Interviewer: The binder covers a mostly helical surface of FADD, the Fas-associated via death domain protein, here from a spiny-rayed fish (Acanthomorpha­ta).

The target sequence is: MSADPFKQKLLQVSNQLTESQLKDLTFLCGFIGKARLEKITQGYELFEVLIERKKIQHDDAVFLSDLLTQVGRSDLSDLFTTGNLGPTGGPNDPRDAEGVNINLAAEVIAEHLGRNWRKLARKLGLSEVKIKNIERRGQQMDLEEVAMEVVREWRSTRRGEAKAEHLLVALRACEMNLTAEKVEERLREASEQ

The starting design, a 92-residue minibinder, is: GKEELKKEYLEEREEIIKNVKKEFKEEVEKGREIVYRAYKDEIENSDDKEEAIKKYENALGFNFYLTKELALNKLYDSLDDNEEDYLEKLNQ

Co-folded model of the target and the binder:
């Protein structure tokens, strides 16, 4: 038992980051605190903080994978998605594609859903208890923020089975056909490489 | 008095929400700048510009989600702290 595969992946990623990419990653992690971030000179040091803060662990590194994608290193982010460790996940991996598609759909929904978020939440199958919780928290949010919360709660209830198509079906059931069409357009563009 | 404490609590609560919303919008713009900088060369030089733009838009989505999740966590933590402070003052 010589090496932890997760720590080995973290070291591999750290060694492949440019200084500019590490700077961008530390900036995106501003929640850690300026004093702590100023001491970071290697990617692995940042990743240790992420482990300490429970943002990543051996079986859940989505937070880091998303960060790596944001700084243009999708090649490195693939090391953490779906449990793959090599040439992996190709463009047809449902988990990679669905996560991307849900994010794209959520952005469109947040921009266009407006006041009818409760209707969508019900069609997505959220319980009235969850809807009331979102409404209570949403008293201090704008409608885009509330829409993102609806998608977040729905995704949480569907763990691993959430698909962007479910959002489209719900949108059309709510008669939000313009929003659904914008989501479809965005998803079509994502699939037409 | 208790009415004065409640008024201070509500005023601080509003200030927390206002500050988190302002910070959220600023962080979204900063994040979008980072993502654009990371993808602009690929968009400009790629043989398949539509694929490059799609990657960029996907990364923007991840950034928005990250920024939103962090802002919500900060908001709820700050509101809980403020309520705890208020309740402690009421017991004294």
């Amino acid at each position: 038992m010589s090496a932890d595969p997760f720590k080995q992946k973290l070291l591999q990623v750290s060694n492949q980051l440019t200084e500019s990419q590490l700077k961008d990653l530390t900036f995106l992690c501003g929640f850690i605190g300026k004093a702590r971030l100023e001491k970071i000179t290697q990617g692995y040091e940042l990743f240790e903080v992420l482990i300490e803060r429970k943002k990543i662990q051996h079986d859940d590194a989505v937070f880091l994978s998303d960060l790596l994608t944001q700084v243009g290193r999708s090649d490195l982010s693939d090391l953490f998605t779906t449990g793959n460790l090599g040439p992996t996940g190709g463009p047809n991996d449902p988990r990679d594609a669905e996560g991307v598609n849900i994010n794209l759909a959520a952005e469109v929904i947040a921009e266009h859903l407006g006041r009818n978020w409760r209707k969508l939440a019900r069609k997505l199958g959220l319980s009235e208890v969850k809807i009331k919780n979102i409404e209570r928290r949403g008293q201090q949010m704008d409608l885009e923020e509330v829409a993102m919360e609806v998608v977040r709660e729905w995704r949480s209830t569907r763990r691993g089975e959430a698909k962007a198509e479910h959002l489209l079906v719900a949108l059309r059931a709510c008669e939000m056909n313009l929003t659904a069409e914008k989501v479809e357009e965005r998803l079509r563009e994502a699939s037409e490489q | 008095g208790k009415e004065e404490l409640k008024k201070e609590y509500l005023e601080e609560r509003e200030e927390i929400i206002k500050n988190v919303k302002k910070e959220f919008k600023e962080e979204v713009e900063k994040g979008r700048e980072i993502v654009y900088r990371a993808y602009k060369d690929e968009i400009e030089n790629s043989d398949d510009k539509e694929e490059a733009i799609k990657k960029y838009e996907n990364a923007l989505g991840f950034n928005f989600y990250l920024t939103k999740e962090l802002a919500l966590n900060k908001l709820y933590d700050s509101l809980d702290d403020n309520e705890e402070d208020y309740l402690e003052k009421l017991n004294q």

What are the comparisons based on?

Designer: Every structure and every effect on binding is computed, not measured.

Interviewer: Does F62I hurt the starting design's binding?

Designer: No, it is predicted to help greatly. On the binder's second helix, Ile62 lies against the target's Asp66, Thr69 and Gln70, just as Phe62 does. The binder shifts, and its Glu69 stops packing against the target's Arg152. A compact, branched side chain may seat better here than a ring. This becomes the best design so far.

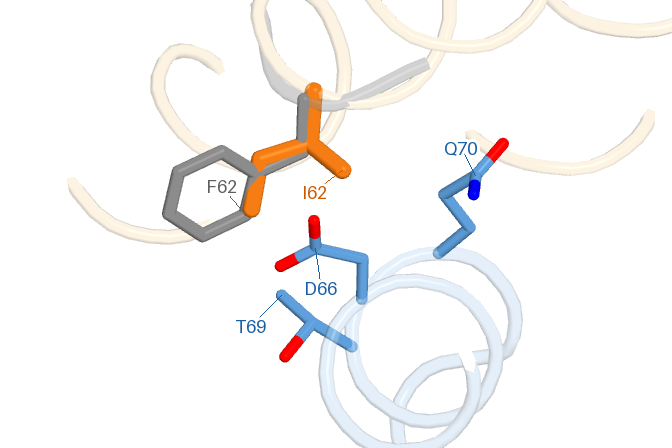
F62I, with the old side chain gray, the new one orange, and the target's Asp66, Thr69 and Gln70 blue. Dashes in these pictures mark polar contacts in a single prediction; the discussion ignores those that don't recur across predictions.

Interviewer: Suppose I add A59G to that. What happens?

Designer: Predicted binding falls sharply. Ala59, on the second helix, rests on the target's Thr69, whereas glycine only grazes Gln70. The binder moves, and its Asn63 loses both its hydrogen bond and its packing with Gln70. The missing methyl probably supports the contact and the helix alike, so alanine stays.

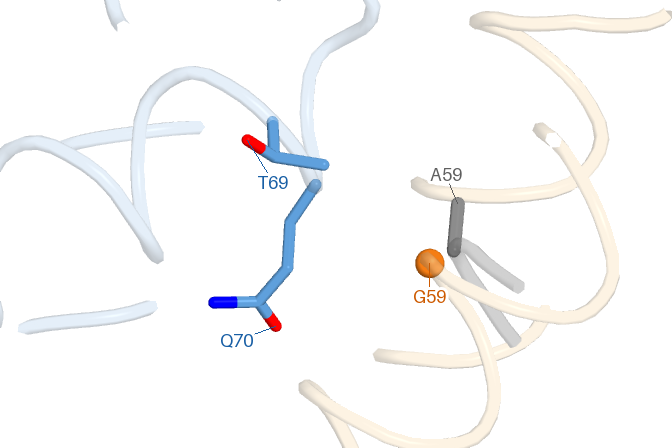
A59G beside the target's Thr69 and Gln70.

Interviewer: Is R37P a gain, a loss or neutral?

Designer: A large predicted loss. Arg37, on the first helix, forms a salt bridge with the target's Asp24, and the proline variant has no reliable placement on the target. Proline removes the charge and tends to break helices, and either could be responsible.

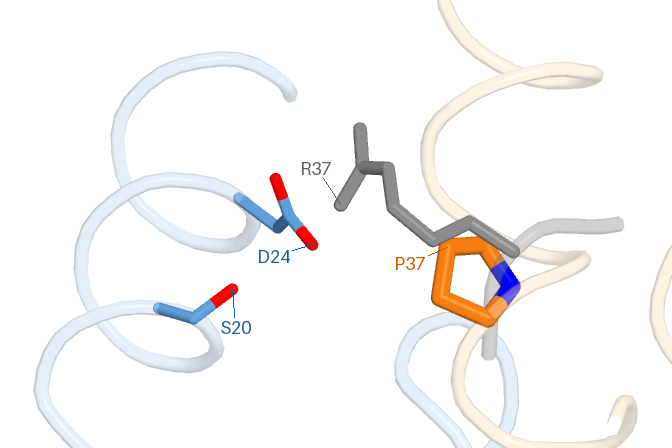
R37P overlaid on the earlier pose, near the target's Ser20 and Asp24.

Interviewer: Do Y39R and E83I together hurt binding?

Designer: Yes, modelled binding weakens. On the first helix, Arg39 keeps the tyrosine's hydrogen bond to the target's Thr69 backbone and adds one to Ser74, but gives up the packing on Gly72. On the second, Ile83 meets the target's Arg136, where glutamate has no stable partner. As the binder shifts, its Leu72 and Tyr76 reach the target's Arg152 and Glu149, while its Ala59 slips off Thr69. New contacts need not mean a better design, though neither mutation can be blamed alone. Both are dropped.

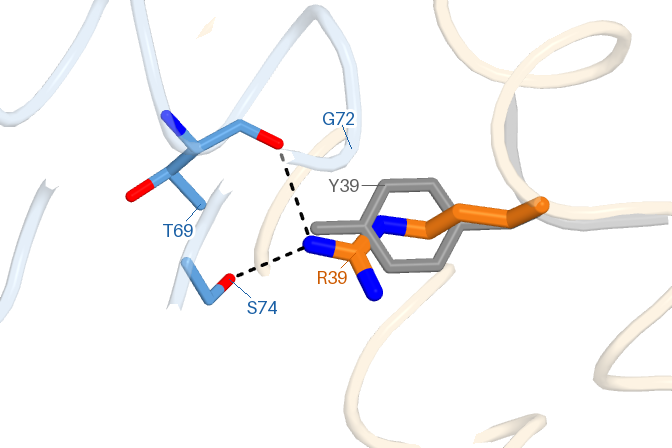
Y39R with the target's Thr69, Gly72 and Ser74.

Interviewer: What happens if I introduce A59H?

Designer: Binding is expected to drop steeply. Where alanine fits against the target's Thr69, histidine leaves the binder without a convincing bound position. The ring may be too bulky for that space.

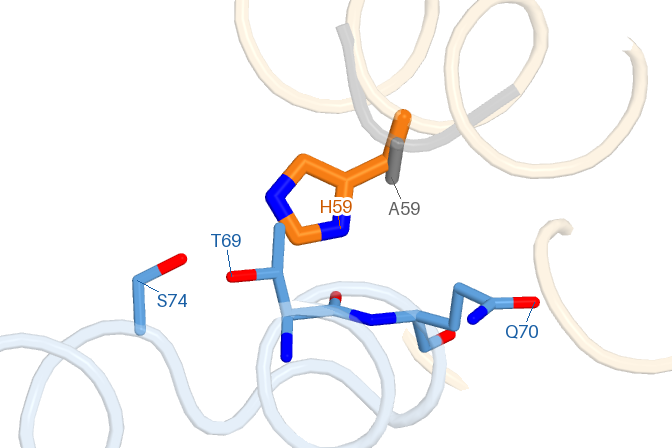
A59H overlaid on the earlier pose, by the target's Thr69, Gln70 and Ser74.

Interviewer: How would you label K30E with I34L?

Designer: As a large computed loss. On the first helix, Lys30 leans on the target's Phe27, and Ile34 nestles among Asp24, Phe27 and Leu28. With both changed, the complex cannot be modelled with confidence. The reversed charge, the altered branching or both could spoil the fit.

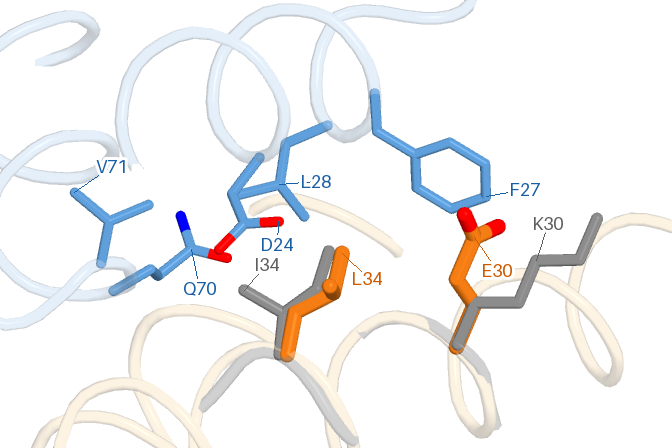
K30E and I34L overlaid on the earlier pose, near the target's Asp24, Phe27 and Leu28.

Interviewer: Does V35Y hurt?

Designer: Yes, badly, in the prediction. Val35, on the first helix, sits against the target's Gln70, and with tyrosine no trustworthy arrangement emerges. Crowding by the much larger side chain is a plausible cause.

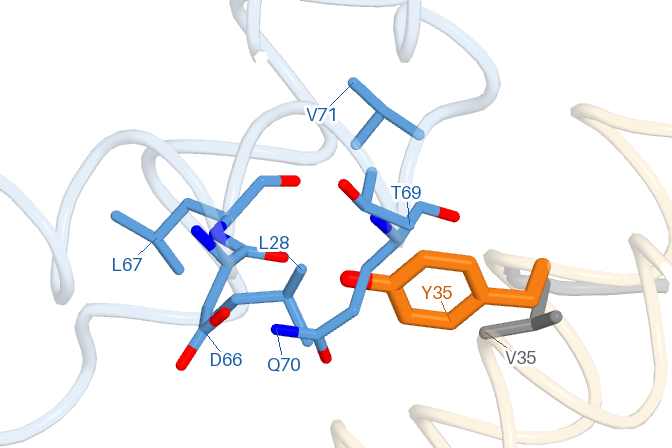
V35Y overlaid on the earlier pose, among the target's Leu28, Leu67, Gln70 and Val71.

Interviewer: Say I introduce E27Q. What does binding do?

Designer: It is predicted to increase. Glu27, on the binder's first helix, has no lasting contact, but glutamine hydrogen-bonds to the backbone of the target's Phe27 and lies against Phe27 and Phe31. Its amide can donate a hydrogen bond and carries no charge, which may suit this aromatic patch. The binder resettles: its Glu23 and Ala71 meet the target's Phe31 and its Leu70 meets Phe63, although its Ala59 loosens from Thr69. E27Q joins F62I in the best design so far.

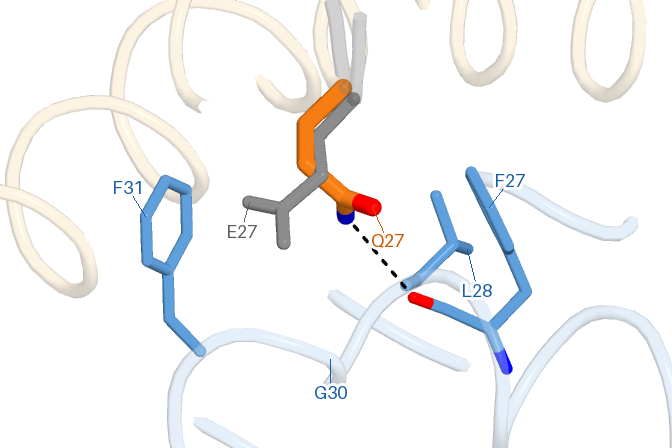
E27Q with the target's Phe27, Leu28, Gly30 and Phe31.

Interviewer: Gain, loss or neutral for Y39H?

Designer: Neutral, as modelled. Like tyrosine, histidine hydrogen-bonds to the target's Thr69 backbone and covers Gly72. Either polar ring seems able to do the job, and tyrosine stays.

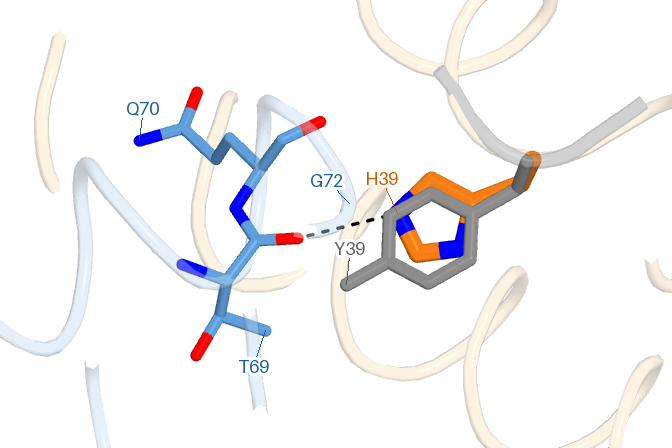
Y39H with the target's Thr69, Gln70 and Gly72.

Interviewer: Does pairing N73E with Y76Q hurt?

Designer: No, it improves predicted binding. Both sit on the second helix. Asn73 only brushes the target's Lys55, while Glu73 forms a salt bridge with it. Tyr76 touches the target's Arg137 and Glu149, hydrogen-bonding to the latter, while Gln76 has no consistent partner. The pose also moves. The new charge pair may outweigh the lost contacts, but neither mutation is seen alone. Both enter the best design so far.

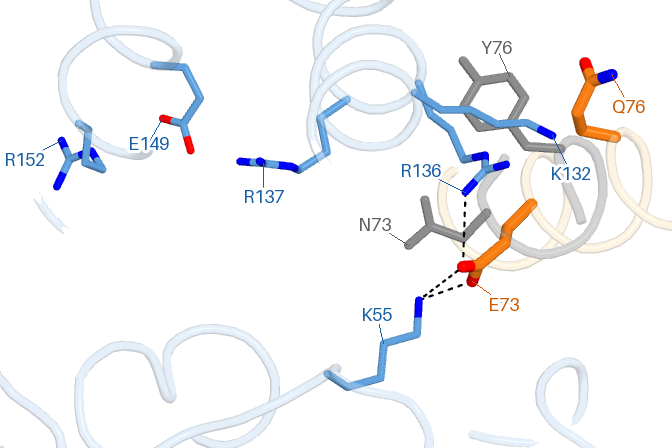
N73E and Y76Q with target residues including Lys55, Arg137 and Glu149.

Interviewer: What if I add E23M?

Designer: Computed binding stays put. Glu23, on the first helix, already touches the target's Phe31. Methionine reaches Gly30 too, but the binder shifts and its Thr67 leaves Phe31. The trade may be about even, and glutamate remains.

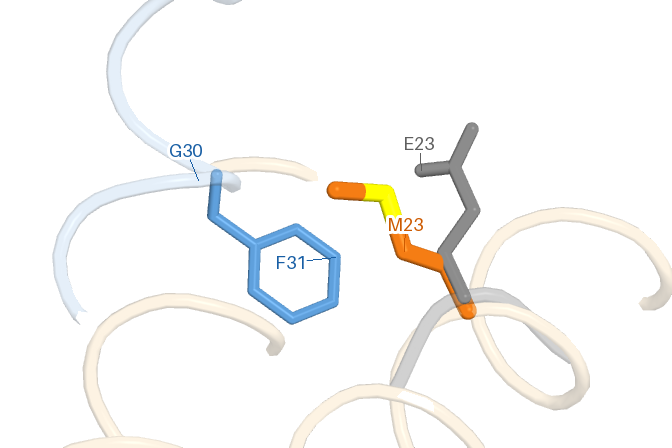
E23M beside the target's Gly30 and Phe31.

Interviewer: Which label fits D80A?

Designer: Neutral, by prediction. Neither aspartate nor alanine holds on to the target from this second-helix position, which may be why little changes despite a shift in pose. It is not carried forward.

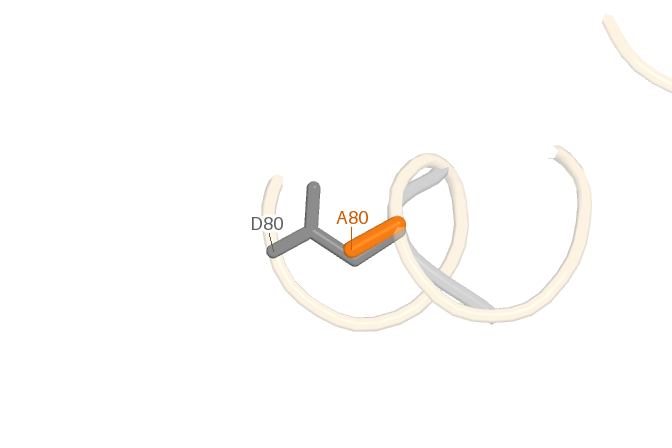
D80A, with no target residue near enough to draw.

Interviewer: Does E23D weaken binding?

Designer: No, predicted binding is essentially unchanged. The shorter acid still touches the target's Phe31. The binder moves and its Asp80 gains a salt bridge with the target's Arg136, without evident benefit. Glu23 stays.

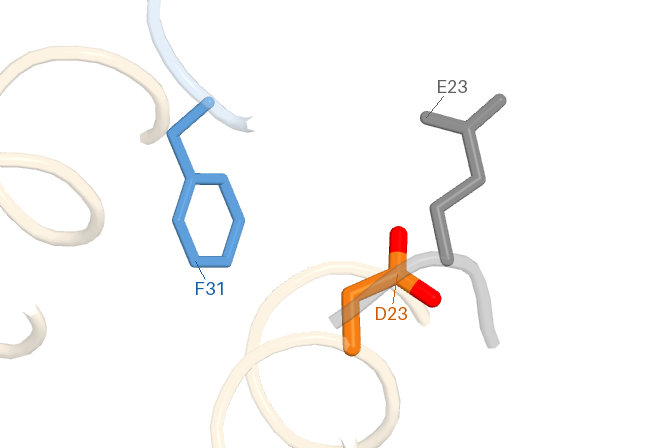
E23D beside the target's Phe31.

Interviewer: And if I introduce L66M?

Designer: Expected binding holds level. Leu66, on the second helix, lies against the target's Phe63 and Leu67. Methionine keeps both and adds Asp66. This spot appears to accept either hydrophobic chain, and leucine is retained.

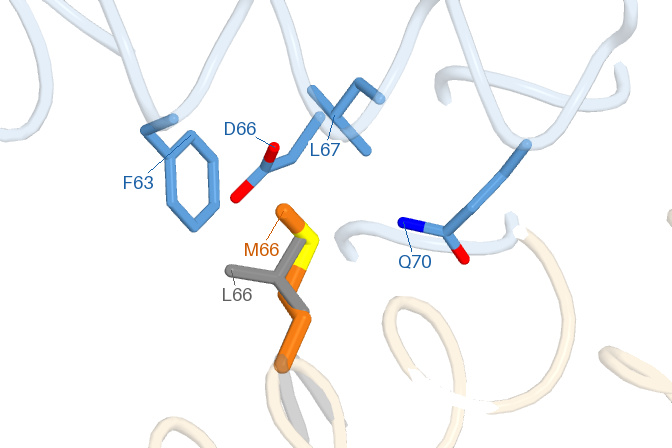
L66M with the target's Phe63, Asp66, Leu67 and Gln70.

Interviewer: Is A59Q with A71V a gain, a loss or neutral?

Designer: A heavy modelled loss. Locally, little differs: Gln59 skims the target's Thr69 and Gln70, as alanine now does, and Val71, also on the second helix, keeps alanine's contact with the target's Phe31. But the pose changes, and the binder's Tyr39, Ile62 and Asn63 lose their packing against the target's Gly72, Thr69 and Gln70, respectively. Extra bulk at either position might nudge the binder out of place.

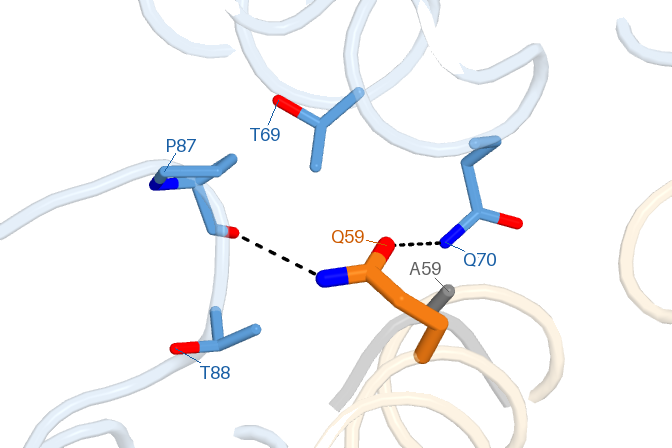
A59Q with the target's Thr69, Gln70, Pro87 and Thr88.

Interviewer: Does A59E hurt binding?

Designer: Yes, the predicted damage is large. Ala59 makes only glancing contact with the target's Thr69 and Gln70, yet glutamate leaves the binder's placement uncertain. Those contacts alone don't explain it. Since glycine and histidine also fare poorly, I infer that the position needs a small, helix-favoring residue.

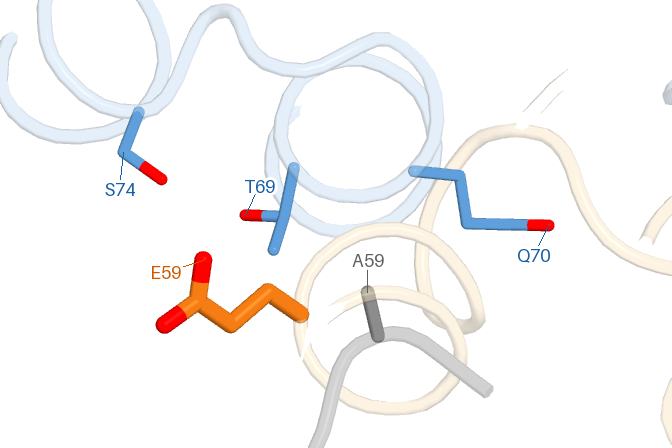
A59E overlaid on the earlier pose, near the target's Thr69, Gln70 and Ser74.

Interviewer: Which design ranks highest overall?

Designer: The one carrying F62I, E27Q, N73E and Y76Q. It is predicted to bind far better than the start, with a confidently modelled interface.

Its sequence is: GKEELKKEYLEEREEIIKNVKKEFKEQVEKGREIVYRAYKDEIENSDDKEEAIKKYENALGINFYLTKELALEKLQDSLDDNEEDYLEKLNQ

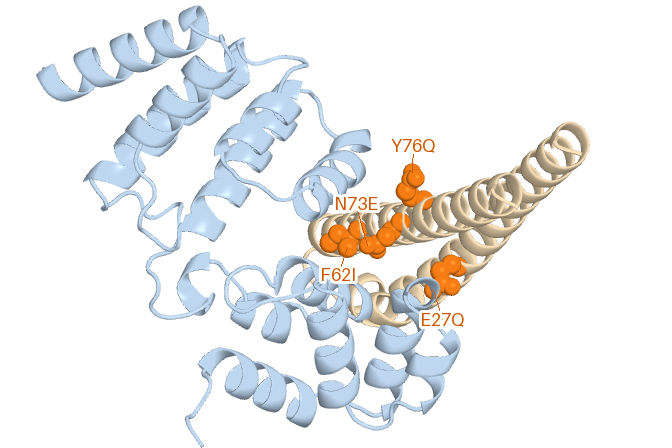
The whole complex, with the target pale blue, the binder pale orange, and the side chains from E27Q, F62I, N73E and Y76Q as orange spheres.

Interviewer: So what does this target want from a binder?

Designer: The predictions favor two helices fitted closely over two patches. Around the target's Phe27, Phe31 and Phe63, they favor a neutral amide at binder position 27 and leucine or methionine at 66, with the binder's Lys30, Ile34, Leu70 and Ala71 supplying further packing.

Along the target's Asp66 to Gly72, they favor compact binder residues: isoleucine over phenylalanine at 62, valine at 35 and alanine at 59. Position 39 suits a ring that can hydrogen-bond to the backbone. Charges pair up too, the binder's Arg37 with the target's Asp24 and its Glu73 with Lys55, though Glu73 is favored only as seen alongside Gln76. Binder positions 23 and 80 look tolerant.

The predictions argue against proline at 37, a bulky ring at 35, and either shrinking or enlarging Ala59. They also disfavor K30E with I34L, Y39R with E83I, and A59Q with A71V, each judged only as a pair.